Side-chain edits to a minibinder against a fimbrial usher protein from Avibacterium paragallinarum

The starting design is an 88-residue minibinder that lies against its target with two strands, a loop and a helix. The target is the fimbria/pilus outer membrane usher protein of Avibacterium paragallinarum, and the sequence used may be a single domain of it. Every structure and outcome described here comes from computation, and none has been measured.

Target sequence: MSFGASGAVVAHPKGITLSNDLGDSFAIIHAKGAKGALINGSVGNKIDYFGNGIVPYIEPYAINYVGLDGNSLPSTVELSATEQSVIPRANQAILVNFETEQGAVVFFELTNDEKELPPLGTEVFDQNNQSVGVVAQGGTIYTRGIAESGELKLSWGETRCHINYQLPQESDNTMPVIVPVQCQFY

Starting design: SNYPPPEGEEVTEEVIDEVFDKAEADGKGKNLKKLKKTTKKLLKILKKQNKKGKFPFSLQLVLFLDENGEDSDDEDKEYVAVLRMKKN

Predicted structure:
Amino acid sequence: MSFGASGAVVAHPKGITLSNDLGDSFAIIHAKGAKGALINGSVGNKIDYFGNGIVPYIEPYAINYVGLDGNSLPSTVELSATEQSVIPRANQAILVNFETEQGAVVFFELTNDEKELPPLGTEVFDQNNQSVGVVAQGGTIYTRGIAESGELKLSWGETRCHINYQLPQESDNTMPVIVPVQCQFY
Amino acid sequence: SNYPPPEGEEVTEEVIDEVFDKAEADGKGKNLKKLKKTTKKLLKILKKQNKKGKFPFSLQLVLFLDENGEDSDDEDKEYVAVLRMKKN
Repeated sequence: MSFGASGAVVAHPKGITLSNDLGDSFAIIHAKGAKGALINGSVGNKIDYFGNGIVPYIEPYAINYVGLDGNSLPSTVELSATEQSVIPRANQAILVNFETEQGAVVFFELTNDEKELPPLGTEVFDQNNQSVGVVAQGGTIYTRGIAESGELKLSWGETRCHINYQLPQESDNTMPVIVPVQCQFY
Repeated sequence: SNYPPPEGEEVTEEVIDEVFDKAEADGKGKNLKKLKKTTKKLLKILKKQNKKGKFPFSLQLVLFLDENGEDSDDEDKEYVAVLRMKKN
């Protein structure tokens, strides 16, 4: 923060949000659960505890692009879109809502032989046949919002396999969960 | 439109009442009662944290567009309250 810089506190329908150097037209960002996400790539401008942030200067009657840095998202949330555009009038606050999906991200490392690995992009389903993830490079499975224990199902061509898993009891939310597993053919 | 405080006036509960009463008398905004209460709470908190002296700040009501950006009748418009202050 600059010495002598003015600040602002904004009371709005989504809560109370702090900002620096607030202009006459500004955006209020709401992204539920996305605490810490950088707004427009600025390390000094982040989504707060309540899922809110401020873009302090937007140009009236022009297209303004507002974005969140996907790499700065907490592991418990994913965005469906990371950038939106808005066209405010002069002297307005405009809400920009980013839809978020809640749920912890878990990576599984397949211990299967290389010839047994599912192809990149294979969709992963849970015990309720809901899509919960996808196969990534190197025998890695990316998942989101899965239960503490359960079953993952994969199929490609005529090949099918399943994984019975149990997530570790983790207290540290700063790192993604990585679980070694073997996919059992059937 | 927006409702700034009188020029040079210190923000007090009375100034908050004056600004909001003007907006209410003009028949504008649907969220004014809740926003007024929130703004008074916020003023109390900010004054507590400035234990070594009064800091200059101003109050402005700014027209708020929801996530759809749609215009509404004056009675249905929403506002946000902005308290601007300087850091000592």

The binder's second strand pairs with a target strand, with backbone hydrogen bonds from Ala81, Leu83 and Met85 to target Ala11, Val9 and Gly7. Binder Leu63 and Leu65 form a second pairing, with target Ala93 and Leu95. Binder Val82 rests against target Val10, Leu22 and Phe26, and binder Phe64 against target Pro13, Ile28, Ala93 and Leu95. The binder's second helix covers target Val9, Ala11 and Ile16 with Leu35, Thr38, Leu42 and Leu46, while binder Asp71 forms a salt bridge with target Arg89. All edits are to the binder, and each variant is made from the running best and compared with it.

L35Q+V62I+D71M ranks far lower than the starting design. The variant has no reliable placement on the target, so its contacts cannot be read. It puts a polar amide where Leu35 meets target Ala11, enlarges the strand residue beside target Gln92, and removes the charge that pairs with target Arg89. Any of these could contribute.

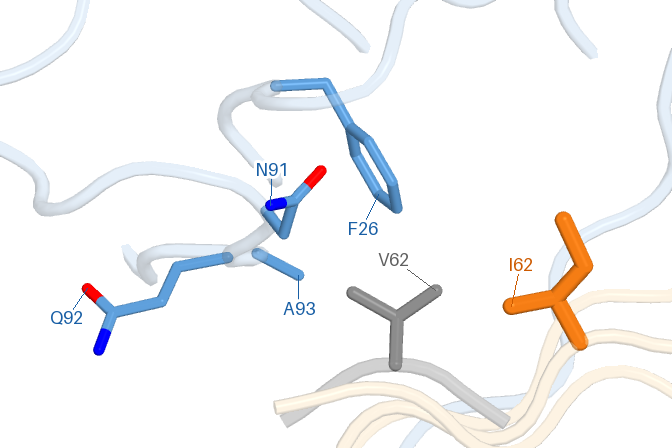
V62I near target Phe26, Asn91, Gln92 and Ala93, with the variant laid onto the earlier design's pose; in the close-ups the old side chain is gray, the new one orange and target residues blue. Throughout, dashed lines are the polar contacts of just the one model drawn; the text follows the consensus of the predictions, so the two can differ.

L35W+F64M+V82Y brings a large predicted loss, and again the complex cannot be modelled with confidence. Much larger rings replace the helix leucine over target Ala11 and the strand valine against target Val10, Leu22 and Phe26, while a flexible chain replaces the ring at loop position 64. Crowding is a plausible cause, though the edits cannot be separated.

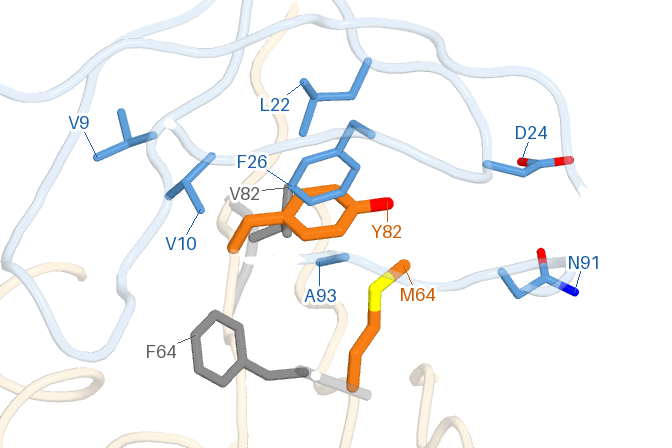
V82Y and F64M, with target Val10, Leu22, Phe26 and Ala93 among the residues drawn.

D71E+A81G scores far below the starting design. The longer Glu71 fails to keep the salt bridge to target Arg89. Gly81 retains the backbone hydrogen bond to target Ala11, but glycine's flexibility generally destabilizes a strand. Either change could explain the drop, which a new contact between binder Lys87 and target Ala5 does not offset.

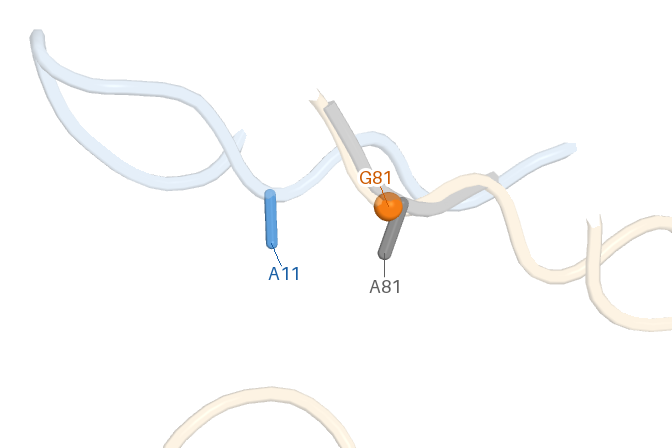
A81G beside target Ala11.

With L35E+F64I, predicted binding is greatly reduced, and no dependable pose emerges. Glutamate brings a charge to the helix position that covers nonpolar target Ala11. Isoleucine branches close to the backbone and may fit poorly where Phe64 reaches target Pro13 and Ile28. Both explanations are inferences, and the starting design remains the running best.

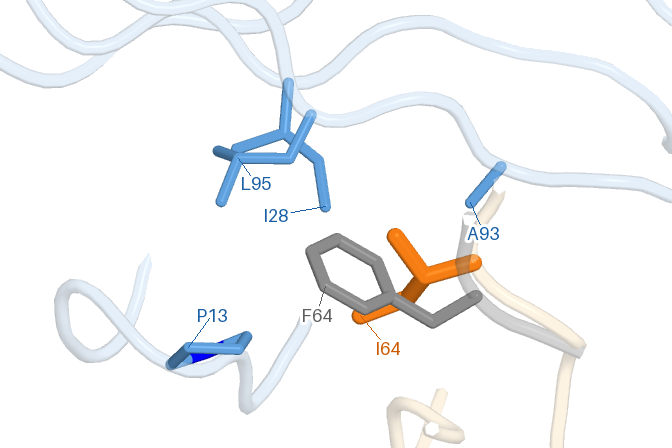
F64I among target Pro13, Ile28, Ala93 and Leu95.

F55Y+K77R ranks higher and becomes the running best. Neither original loop residue holds a lasting contact with the target. Tyr55, which adds a hydroxyl, only grazes target Ala5, and Arg77 stays unengaged. Elsewhere, binder Asn2 settles against target Asn91 and binder Val80 against target Ala93, while binder Thr38 leaves target Ile16. The contacts offer no clear explanation for the gain.

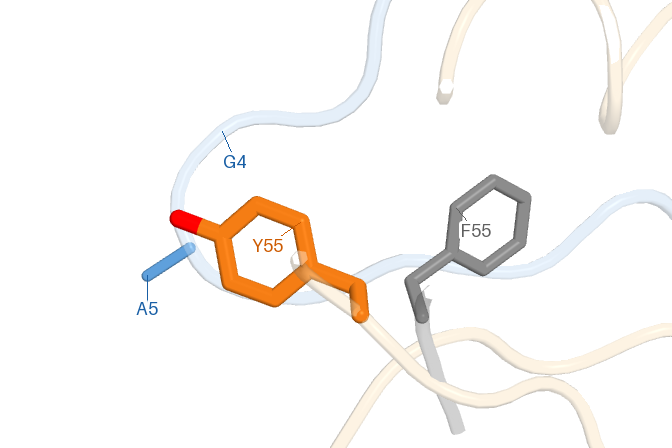
F55Y near target Gly4 and Ala5, with the old binder laid onto the new pose.

After D66E+V82I, the modelled interaction gets much weaker. Glu66 leans on target Leu95, which the shorter loop aspartate only brushes. Ile82 keeps target Val10 and Phe26 but loses Leu22, and binder Phe64 comes away from target Pro13 and Ile28. The pattern suggests that even one extra carbon at position 82 disturbs the fit, although Glu66 may share responsibility.

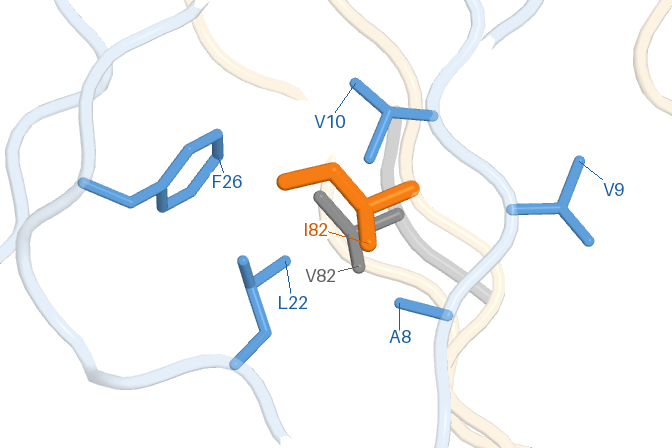
V82I with target Ala8, Val9, Val10, Leu22 and Phe26.

F64L leaves predicted binding essentially unchanged. Leucine keeps target Pro13 and Leu95, gives up Ile28, and adds Ala93 and Ile94. An aromatic ring therefore appears unnecessary at this loop position, where a smaller hydrophobic side chain can trade one set of neighbours for another. The running best keeps Phe64.

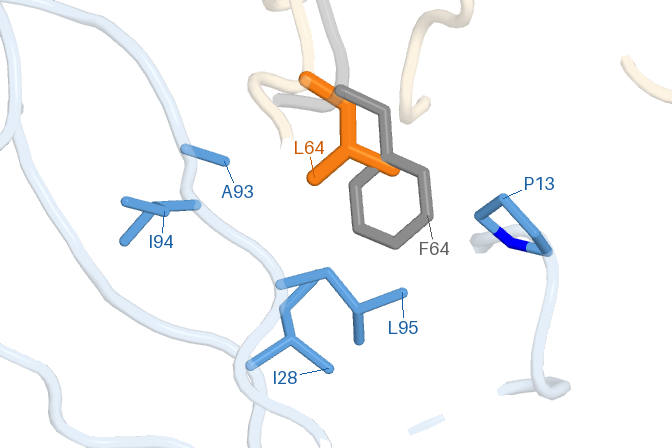
F64L among target Pro13, Ile28, Ala93, Ile94 and Leu95.

L35M scores below the running best and is dropped. Methionine still covers target Ala11 and extends to His12, while binder Asn2 loses its hold on target Asn91. The longer reach brings no benefit, perhaps because the compact shape of leucine suits this helix position better than a flexible chain does.

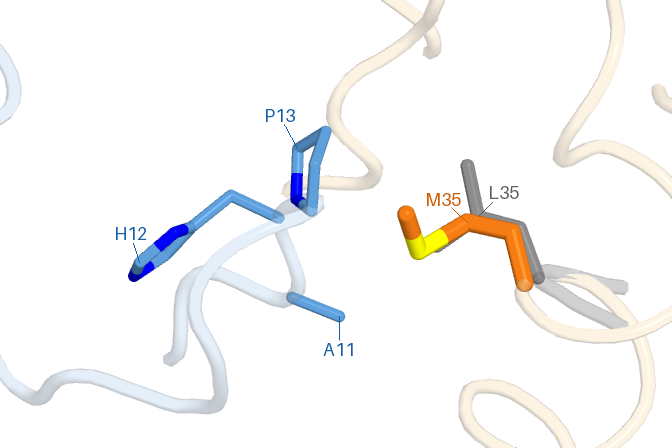
L35M beside target Ala11, His12 and Pro13.

L42S ranks about level with the running best and is not adopted. Leu42 spans target Val9 and Ile16 from the helix, whereas the small, polar serine reaches only Val9. Binder Thr38, a turn away, picks up target Ala11 and Ile16, which may compensate for the missing bulk.

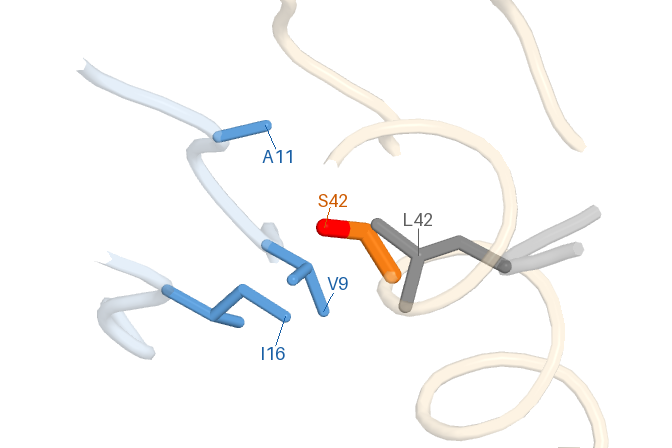
L42S with target Val9, Ala11 and Ile16.

L65V yields a predicted gain and joins F55Y+K77R in the running best. Like leucine, valine lies against target Gln92 and Ile94 and keeps the backbone hydrogen bonds to target Ala93 and Leu95. Nearby, binder Val62 gains target Gln92 and Ala93, although binder Val80 and Arg84 lose contact with target Ile28 and Gly23, respectively. Valine favors an extended backbone, so it may steady this loop residue in its strand-like pairing while still covering the same surface.

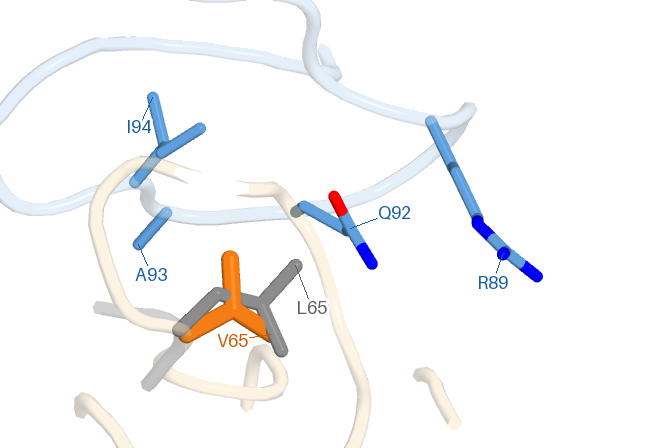
L65V with target Arg89, Gln92, Ala93 and Ile94.

For L46Q+E67K, predicted binding is about the same. Gln46 gives up the helix's leucine contact with target Val9. In the loop, Lys67 engages far more than the glutamate does: it hydrogen-bonds to target Gln84, lies along target Val86 and Val96, and pairs its backbone with target Leu95. Loss and gain may cancel, or both may matter little. Neither edit is kept.

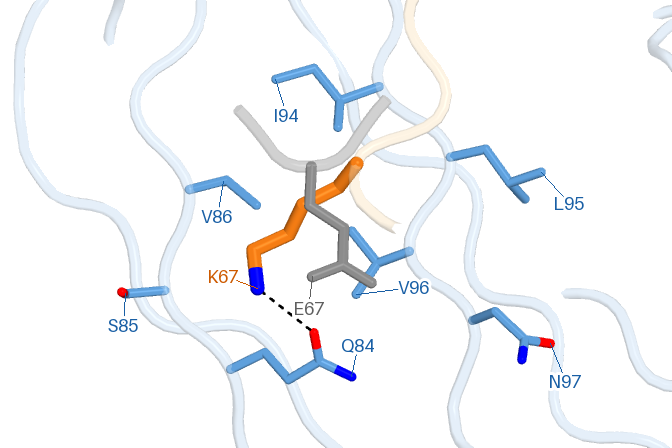
E67K with target Gln84, Val86, Leu95 and Val96 among the residues drawn.

F64Y+V65A scores on a par with the running best and is not carried forward. The binder shifts on the target. Tyr64 leaves target Pro13, Ile28 and Leu95 to sit by Phe26, Asn91, Gln92 and Ala93, and hydrogen-bonds to the backbone of target Asp24. Ala65 loses both the side-chain contacts and the backbone pairing of valine. The tyrosine's new interactions may make up for this in a different arrangement.

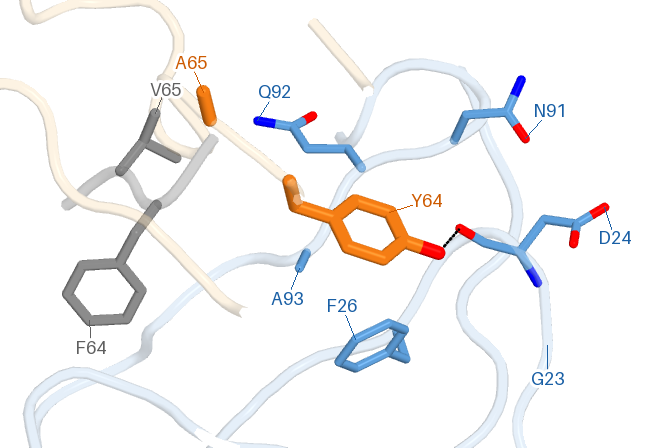
F64Y and V65A near target Asp24, Phe26, Gln92 and Ala93, with the old binder laid onto the new pose.

N31W+L35N produces a large predicted loss. Both edits lie in the second helix. Trp31 spreads over target Ala11, His12 and Pro13, where asparagine only skims Pro13, but Asn35 scarcely reaches target Ala11. Losing the leucine is a likely cause, given the other results at position 35, although the bulky tryptophan could also be harmful.

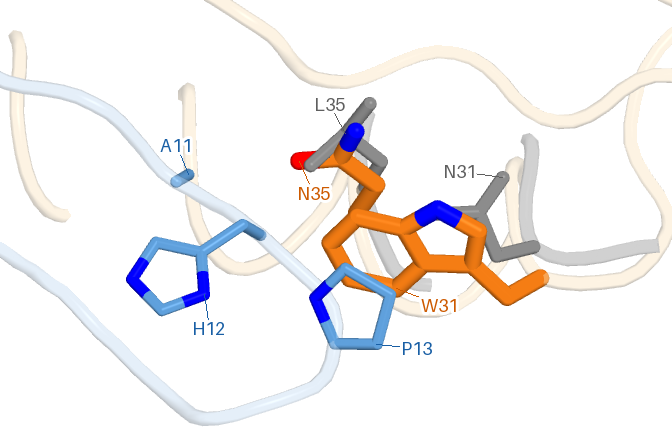
N31W and L35N beside target Ala11, His12 and Pro13.

The modelled interaction gets weaker with V65F+L83V. Backbone pairing survives at both positions, including the strand bond from residue 83 to target Val9. Phe65, however, keeps target Gln92 without Ile94, and binder Val62 loses target Phe26 and Ala93. The ring may be too large to lie where valine does, though the edit at 83 is not tested alone. The salt bridge from binder Asp71 to target Arg89 reappears without rescuing the variant.

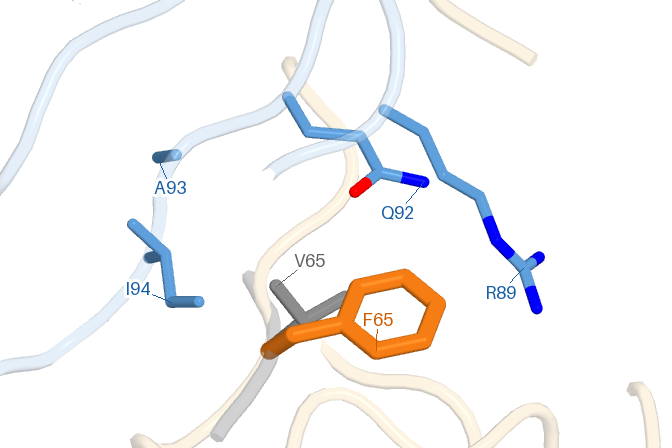
V65F with target Arg89, Gln92, Ala93 and Ile94.

L63R+E67T+V82M ranks far below the running best. Arg63, on the first strand, keeps its backbone bond to target Ala93 but places a positive charge near target Arg89. Met82 holds target Leu22 and loses Val10 and Phe26. Thr67 adds hydrogen bonds to the backbone of target Leu95, but charge repulsion and poorer hydrophobic fit plausibly outweigh them.

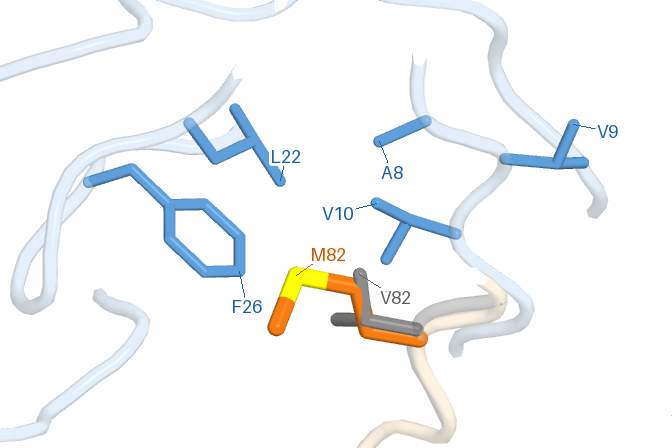
V82M with target Ala8, Val9, Val10, Leu22 and Phe26.

With P4S+K28G+F64L, predicted binding is improved, and all three edits enter the running best. Loop positions 4 and 28 make no persistent target contact before or after. Leu64 again trades target Ile28 for Ile94 while lying against Pro13, Ala93 and Leu95. Binder Val65 loses its backbone bond to target Leu95, but binder Glu67 now rests on target Val86 and pairs with the backbone of Ile87. Since F64L alone is neutral in an earlier background, the gain may depend on Val65 or on indirect effects of the other two edits.

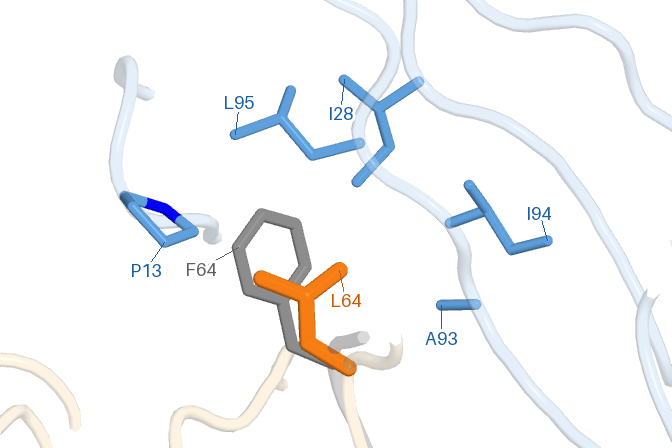
F64L with target Pro13, Ile28, Ala93, Ile94 and Leu95.

N31S+E78H+A81P sharply reduces predicted binding and is set aside. Ser31 in the helix and His78 in a loop both lose touch with target Pro13. Pro81 contacts target Ala11 and keeps a backbone bond to it, but proline lacks an amide hydrogen and usually distorts strands. Binder Glu67 and Gly69 also lose their pairing with target Ile87. The proline is a reasonable suspect, though its effect is not isolated.

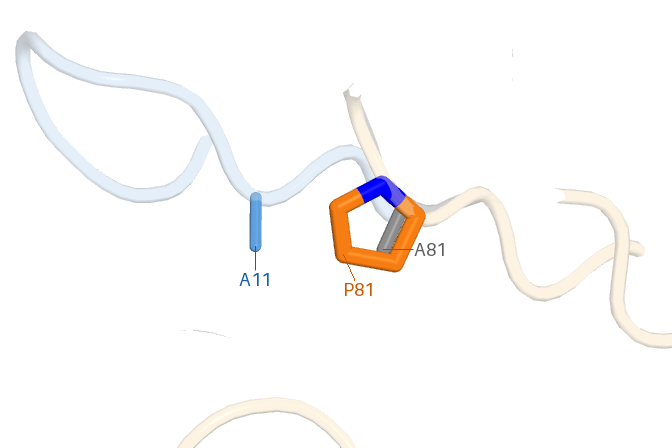
A81P beside target Ala11.

The best design overall carries P4S+K28G+F55Y+F64L+L65V+K77R. It ranks far higher than the start, and its interface is predicted with confidence. Both backbone pairings persist, and the loop after binder Val65 now bonds to target Ile87 and Gln92, with binder Glu70 supplying the salt bridge to target Arg89.

Final design: SNYSPPEGEEVTEEVIDEVFDKAEADGGGKNLKKLKKTTKKLLKILKKQNKKGKYPFSLQLVLLVDENGEDSDDEDREYVAVLRMKKN

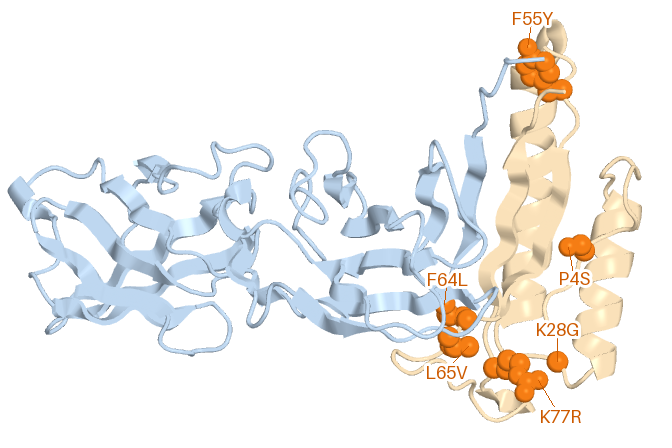
The final complex, with the target pale blue, the binder pale orange and the side chains that differ from the start shown as orange spheres.

For this target, the predictions favor a binder that pairs its backbone with target Gly7, Val9 and Ala11 on one side and Ala93 on the other, using modestly sized hydrophobic side chains around those pairings. They favor leucine at binder position 35, over target Ala11, and valine at 82, against target Val10, Leu22 and Phe26. Every variant that replaces either ranks lower, although only L35M is tested alone. Position 64 accepts leucine or phenylalanine between target Pro13 and Leu95. At 65, against target Gln92 and Ile94, valine has the clearest support as a single edit. Positions 42, 46 and 67 appear more tolerant.

On the evidence of combined edits, the predictions argue against glycine or proline at binder position 81, polar or bulky residues at 35, anything larger than valine at 82, and a ring at 65. They also favor keeping an acidic loop residue near target Arg89 and keeping positive charge away from it. Extra contacts alone do not reliably improve predicted binding.